Client: The target is a glutaredoxin domain-containing protein from the Terrabacteria group: MQLGPVITMFGRTRYCPDVTRARTRLAEHGLTWIEHDVEADPSAAERMRALTGRSNVPTLLIGEAVLVEPSVAAIDATLDAAGLLHDQGTARIEPS

The starting antibody Fv, numbered sequentially along each of its heavy (HC) and light (LC) chains, is: VH: EVQLVESGGGLIQPGGSLRLSCAASGLDLEDNVMSWVRQAPGKGLEWVSVLIDELVSYYAGSVKGRFTISRDNSKNTLYLQMNSLRAEDTAVYYCARDRVKRGMDVWGQGTTVTVSS VL: DIQMTQSPSSLSASVGDRVTITCRASQSVYTRLNWYQQKPGKAPKLLIYAASSLQSGVPSRFSGSGSGTDFTLTISSLQPEDFATYYCQQARSIASITFGPGTKVDIK

Here is the predicted structure of the unmutated complex.
């Protein structure tokens, strides 16, 4: 069973409204993601900076797309581009 | 009131470059997905490009590698940098707010680009 | 890319007529199909999104139907201000958008 593109978030455990917004929006879509804490993991911080040239969180990877501190509209449009929204056909089949 | 105003069109020779601008008022480009759509004289609409986020954009195959979409949030302005222009790029260029599944609900008046020798 | 066709390419009609325009996609776009109206010298105007949802401020005589590859725009009673060109647009993915070639509706 194939899922759509993997979603990765570079964030931090320490409260950040922008990280919370991104988590909330992904969860509202029923999606899951891999999360790295850039304050706790220097190698994740280095990977994020290599991808974006920046240290800003959240940074989301959705397929090949890299979003830096995205708006909800940017998250939704990028999920759309990746085919991860329900009204683009099913990205998931639940087992019975 | 939401308004989009394009500018920067003109007459250019093949192989030239031109940068179009789309100034927005009544919305923040930082929070919105924006597209460029063009229309050649007497022809239909052709989607050109979308800017989803600073690092996330997509292009029609006919312009990929030649055109670059971008924005300047401090000026609330969207840009289309057009390089290696060809006669078939001659069109009226519109910017539009793209609500994704809810369509392009706000359009500018267009700016005209003419590419001829 | 998804190719879009429209039928007819043009038509002539009288005020009060029921007008039907069709749009066909080369592969399924689910319900991701939008309709626009354009008058000469003006920007397009969104009429219908998601195949059948009426955009705010658009008269109820406009309606859309269909899913998959075949879609219809209907004007139940044509008015003088409805003489225009109508475009469908697939939005299966924001990454690749295609418009139909347009249907011109003229006065008979």
């Amino acid at each position: 069973m194939q899922l759509g593109p993997v979603i990765t978030m570079f964030g931090r455990t320490r409260y950040c409204p922008d990280v919370t917004r991104a988590r909330t929006r992904l969860a509202e879509h029923g999606l899951t993601w891999i999360e790295h804490d850039v304050e706790a993991d220097p190698s994740a911080a280095e990977r994020m900076r290599a991808l974006t040239g920046r240290s800003n969180v959240p940074t989301l990877l959705i397929g090949e797309a890299v979003l830096v501190e995205p708006s909800v509209a940017a998250i939704d449009a990028t999920l759309d581009a990746a085919g991860l929204l329900h009204d683009q056909g099913t990205a998931r089949i639940e087992p019975s | 009131e939401v308004q989009l105003v394009e500018s920067g069109g003109g007459l250019i020779q093949p192989g030239g470059s031109l940068r179009l601008s789309c100034a927005a008022s009544g919305l923040d480009l930082e929070d919105n997905v924006m597209s460029w759509v063009r229309q050649a004289p007497g022809k239909g609409l052709e989607w050109v490009s979308v800017l989803i986020d600073e690092l996330v954009s997509y292009y029609a195959g006919s312009v990929k590698g030649r055109f670059t979409i971008s924005r300047d949030n401090s000026k609330n302005t969207l840009y289309l940098q057009m390089n290696s222009l060809r006669a078939e790029d001659t069109a009226v260029y519109y910017c539009a707010r793209d609500r994704v599944k809810r369509g392009m609900d706000v359009w500018g008046q267009g700016t005209t680009v003419t590419v001829s020798s | 890319d998804i190719q879009m066709t429209q039928s007819p390419s043009s038509l002539s009609a009288s005020v009060g007529d029921r007008v039907t325009i069709t749009c066909r996609a080369s592969q399924s776009v689910y319900t991701r199909l939008n309709w626009y109206q354009q008058k000469p010298g003006k920007a397009p105007k969104l009429l219908i999104y998601a195949a059948s949802s009426l955009q705010s401020g658009v008269p109820s005589r406009f309606s859309g139907s269909g899913s998959g590859t075949d879609f219809t725009l209907t004007i139940s009673s044509l008015q003088p201000e409805d003489f225009a060109t109508y475009y469908c647009q697939q939005a299966r993915s924001i990454a690749s958008i295609t418009f139909g070639p347009g249907t011109k509706v003229d006065i008979k």

Consultant: All structures and binding outcomes here are computed predictions, not measurements.

Client: What does the first step, HC Y58Q, do?

Consultant: Predicted affinity decreases sharply, so the starting design stays. In CDR-H2, HC Y58 rests against A81 on the target's helix. The glutamine variant cannot be placed reliably, so its contacts are unknown, but the aromatic ring may provide support that a flexible amide cannot.

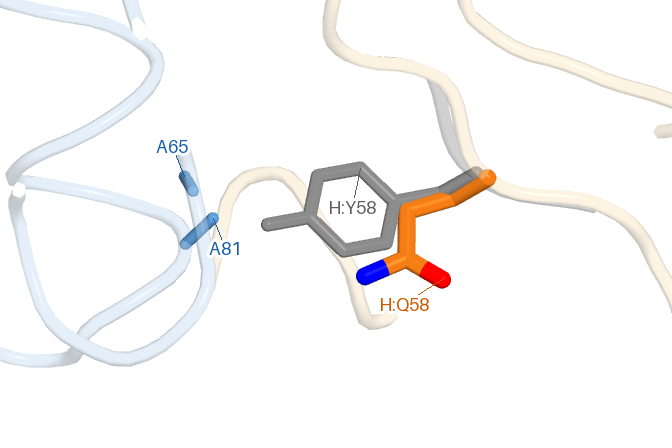
HC Y58Q overlaid on the earlier pose near target A65 and A81, with the old side chain gray, the new one orange and target residues blue. Only one of the repeated predictions is pictured each time, with dashes for its possible hydrogen bonds; some don't hold up in repeat predictions, and the text doesn't count them.

Client: How about HC E30Y, in CDR-H1?

Consultant: It is predicted to improve binding and becomes the best design so far. Glutamate only grazes target S71. Tyrosine lies against S71 and hydrogen-bonds to the backbone of target E69 and S71, while its own backbone also bonds to S71. Its ring and hydroxyl seem well matched to this loop. Elsewhere, HC L55 gains contact with target V66.

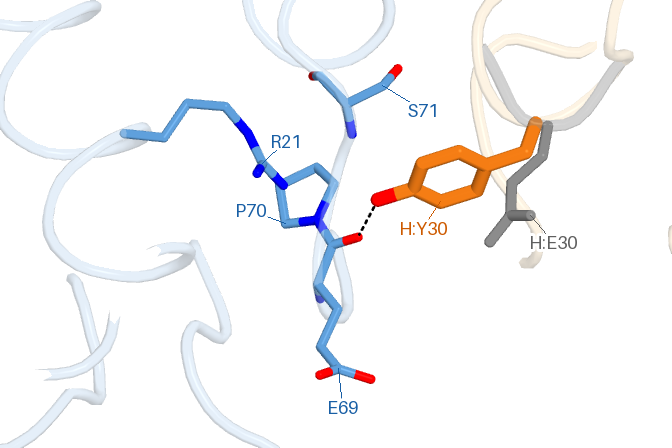
HC E30Y beside target R21, E69, P70 and S71.

Client: And arginine there, HC Y30R?

Consultant: It underperforms in silico, so tyrosine stays. The loop hydrogen bonds disappear, and arginine hardly reaches target S71. A salt bridge gained between HC E54 and target R54 apparently cannot compensate.

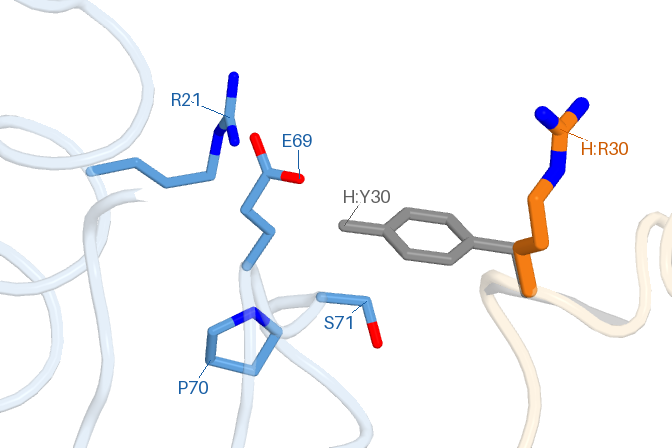
HC Y30R near target E69, P70 and S71.

Client: What happens with HC V100M, in CDR-H3?

Consultant: Predicted affinity increases, and the edit is carried forward. Valine touches only target D80 in the preceding design, whereas methionine spans D76, A77 and D80. A longer, flexible, nonpolar side chain probably follows the helix surface better. HC V33 also picks up target A77.

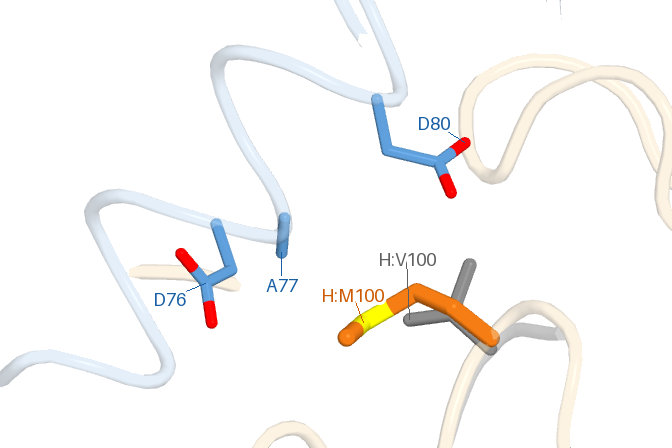
HC V100M with target D76, A77 and D80.

Client: With those aspartates nearby, what about HC M100K?

Consultant: That is expected to reduce affinity, so methionine remains. Lysine forms a salt bridge with target D80 but gives up D76 and A77. HC V33 also loses target A77, HC Y58 loses A81, and LC Y30 loses its hydrogen bond to Q88. Despite new contacts at HC Y30 and L55, covering the helix seems worth more than pairing charges.

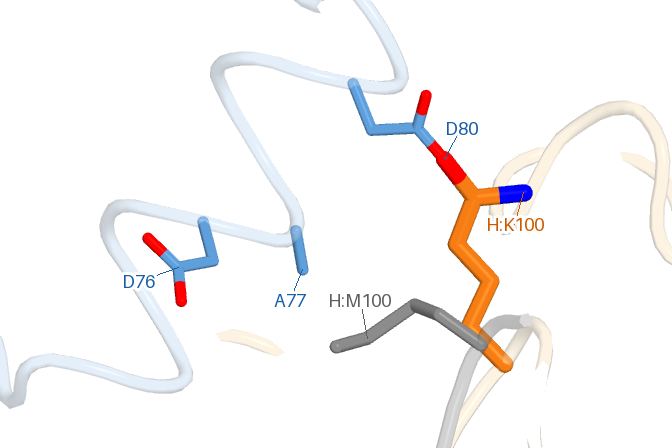
HC M100K with target D76, A77 and D80.

Client: How does HC Y30N/L55F fare?

Consultant: The pair is predicted to impair binding and is dropped. Asparagine only brushes target S71, without tyrosine's hydrogen bonds. In CDR-H2, phenylalanine meets target V68 where leucine meets V66. Losing tyrosine is a plausible cause, though this step cannot separate the edits.

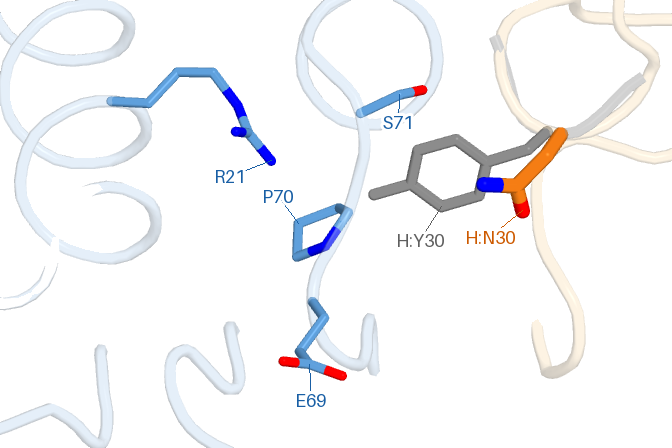
HC Y30N near target E69, P70 and S71.

Client: What about HC Y30R/LC A95F?

Consultant: Predicted affinity decreases steeply, and neither edit is kept. HC Y30 normally holds the target loop, while LC A95, in CDR-L3, touches target A81. The variant has no trustworthy modelled arrangement. Since arginine alone costs less in an earlier background, the bulky phenylalanine may add crowding, but that is an inference.

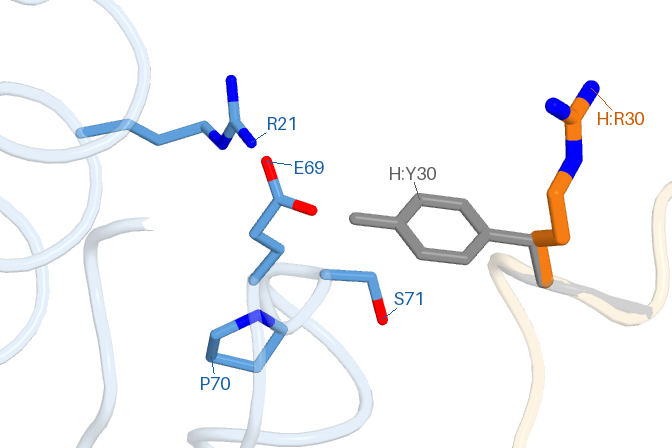
HC Y30R overlaid on the earlier pose near target E69, P70 and S71.

Client: And LC S93T/I94L, both in CDR-L3?

Consultant: This step underperforms the best design so far in silico and is set aside. Threonine touches target A81 but lacks serine's hydrogen bond to its backbone. Leucine keeps isoleucine's contacts with target D80 and A81 and adds A77, while HC V33 loses target A73. Even conservative changes of shape may disturb the fit, though neither edit can be singled out.

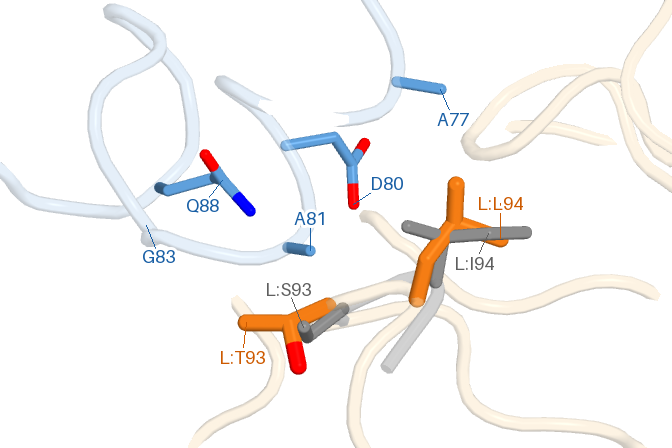
LC S93T/I94L around target A77, D80 and A81.

Client: What comes of HC Y30E/D53A?

Consultant: Predicted affinity is about unchanged, so the best design so far stands. Glutamate forfeits tyrosine's loop hydrogen bonds. In CDR-H2, aspartate contacts target L67 and A74 and bonds to the backbone of V68, whereas alanine merely skims L67 and A74. HC E54 gains a salt bridge to target R54. Because tyrosine outperforms glutamate in silico on its own, alanine may be offsetting a loss.

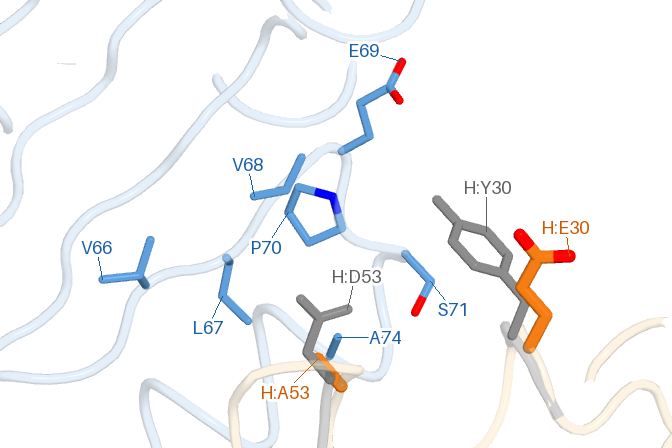
HC Y30E/D53A with target L67, V68, E69, S71 and A74.

Client: What about two phenylalanines, HC M100F/LC Y30F?

Consultant: They are predicted to diminish binding and are not retained. HC F100 reaches the same helix residues as methionine. In CDR-L1, LC F30 touches target Q88 and G89 but has no hydroxyl to bond with the Q88 backbone. That missing bond could be responsible, as could a rigid ring at HC 100.

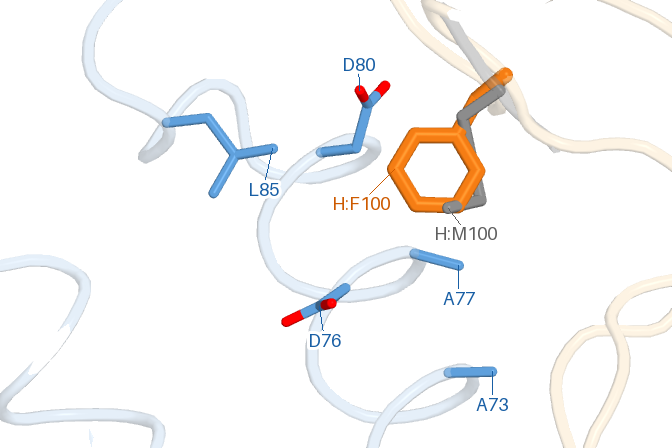
HC M100F beside target D76, A77 and D80.

Client: Does HC I52L change anything?

Consultant: Expected affinity stays roughly level, and isoleucine is kept. This CDR-H2 position shifts from target A74 and A77 to A77 and T78, apparently trading one patch of helix for a comparable one.

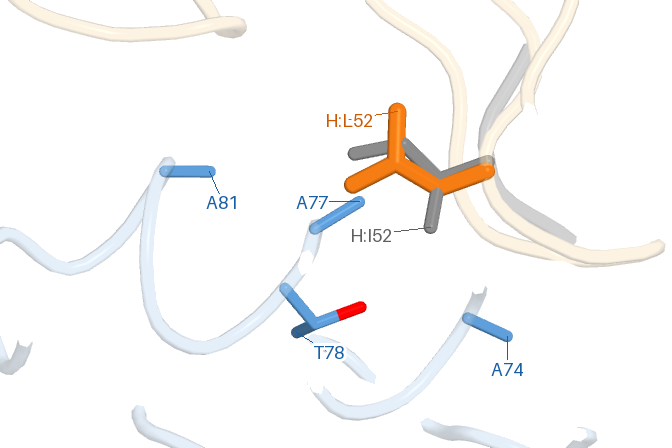
HC I52L near target A74, A77 and T78.

Client: And LC S93R?

Consultant: It performs about equally in silico, so serine stays. Arginine exchanges the hydrogen bond to target A81's backbone for contact with G83, and LC Y30 loses its bond to target Q88. The new contact may balance those losses, or the bonds may contribute little.

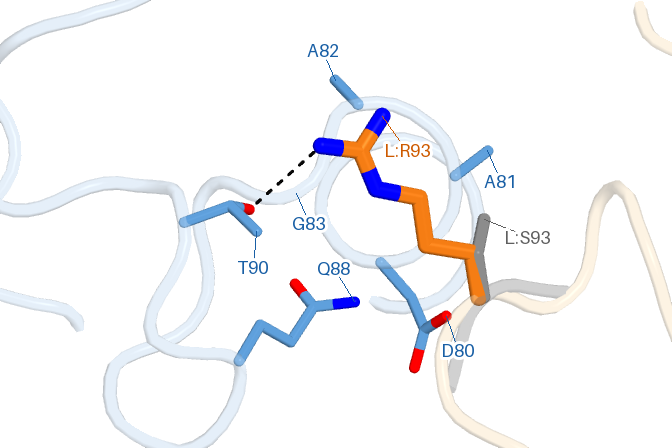
LC S93R near target A81, G83 and Q88.

Client: How does HC D53A/LC T31S do?

Consultant: It is expected to enhance affinity and becomes the best design so far. Alanine gives up the hydrogen bond to target V68 and only lightly meets L67 and A74. LC 31, in CDR-L1, has no lasting target contact with either side chain. The contacts therefore don't explain the gain. Removing a charge beside nonpolar residues may lower the cost of shedding water, which would also fit HC Y30E/D53A, but neither edit is tested alone.

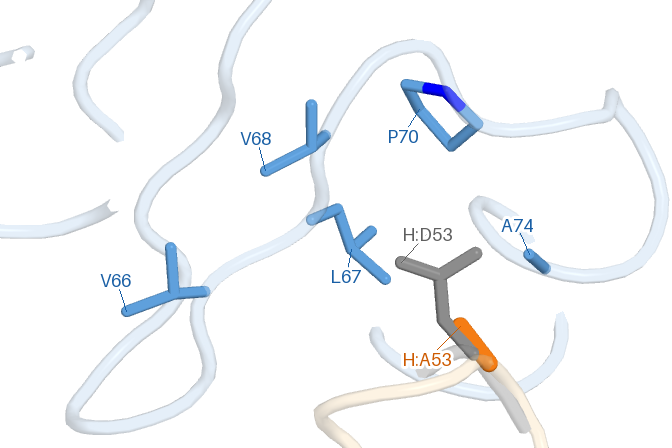
HC D53A beside target L67, V68 and A74.

Client: From there, what does HC A53E/LC S93D do?

Consultant: It is predicted to impair binding severely and is discarded. Glutamate presses against target L67 and A74, which alanine scarcely touches. Aspartate loses serine's now faint contacts with target D80, A81 and Q88. HC V33 loses target A77, HC M100 loses D80, and LC Y30 loses its Q88 hydrogen bond. Charge against a nonpolar patch and repulsion near target D80 could both contribute.

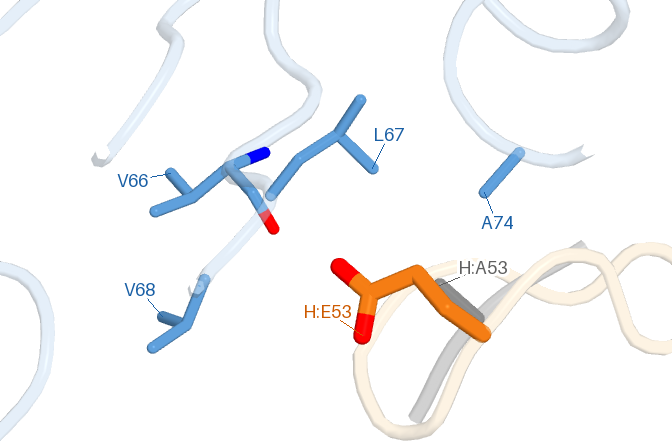
HC A53E with target V66, L67, V68 and A74.

Client: And LC R92T/S93G?

Consultant: It underperforms by a wide margin in silico and is not adopted. The bond from LC R92's backbone to target Q88 disappears, as do serine's light contacts, and neither replacement steadily meets the target. The binder shifts, separating HC V33, L55 and Y58 from target A77, V66 and A81, respectively. Together the edits may loosen CDR-L3, since glycine allows more backbone motion.

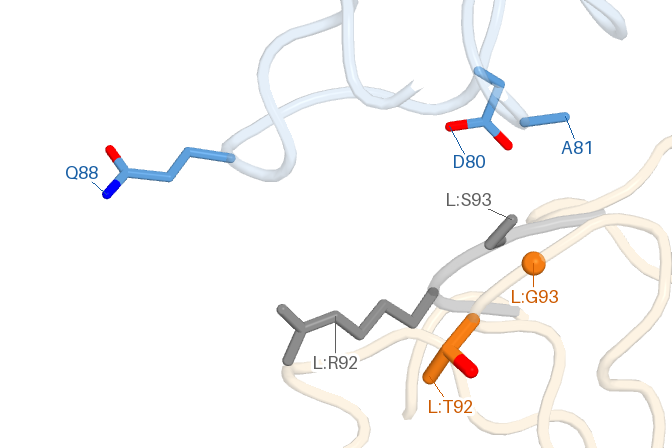
LC R92T/S93G near target D80, A81 and Q88.

Client: Which design comes out best overall?

Consultant: The one carrying HC E30Y/D53A/V100M and LC T31S, which far outperforms the start in silico: VH: EVQLVESGGGLIQPGGSLRLSCAASGLDLYDNVMSWVRQAPGKGLEWVSVLIAELVSYYAGSVKGRFTISRDNSKNTLYLQMNSLRAEDTAVYYCARDRMKRGMDVWGQGTTVTVSS VL: DIQMTQSPSSLSASVGDRVTITCRASQSVYSRLNWYQQKPGKAPKLLIYAASSLQSGVPSRFSGSGSGTDFTLTISSLQPEDFATYYCQQARSIASITFGPGTKVDIK

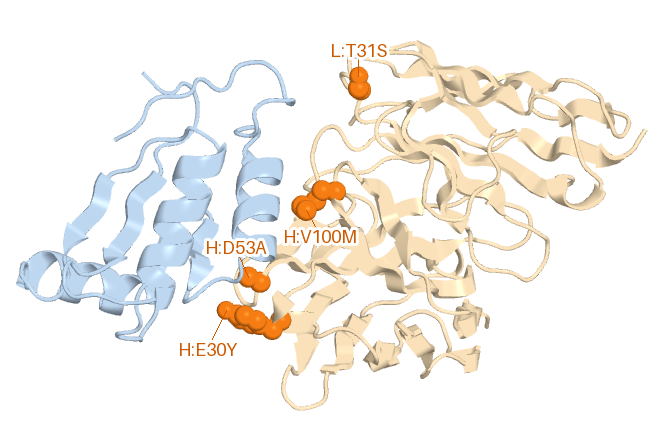
The whole final complex, with the target pale blue, the binder pale orange and side chains that differ from the start as orange spheres.

Client: So what does this target want from a binder?

Consultant: The predictions favor nonpolar coverage of its alanine-rich helix by HC V33, I52, Y58 and M100 and LC I94 and A95, with leucine tolerated at HC 52. Aliphatic HC L55 and V56 cover the target strand from A65 to L67.

At the loops they favor tyrosines that bond to backbone: HC Y30 at target E69 and S71, and LC Y30 at Q88, where LC R92 also bonds. Positive charge fits at LC R32, paired with target D80 and D87, and at HC K101, paired with D87, though no step edits either.

They disfavor glutamine at HC 58, lysine at HC 100 and arginine at HC 30. Less certainly, because the evidence comes from paired edits, they favor a small, neutral HC 53, a small LC 95, and keeping LC R92 while avoiding aspartate or glycine at LC 93.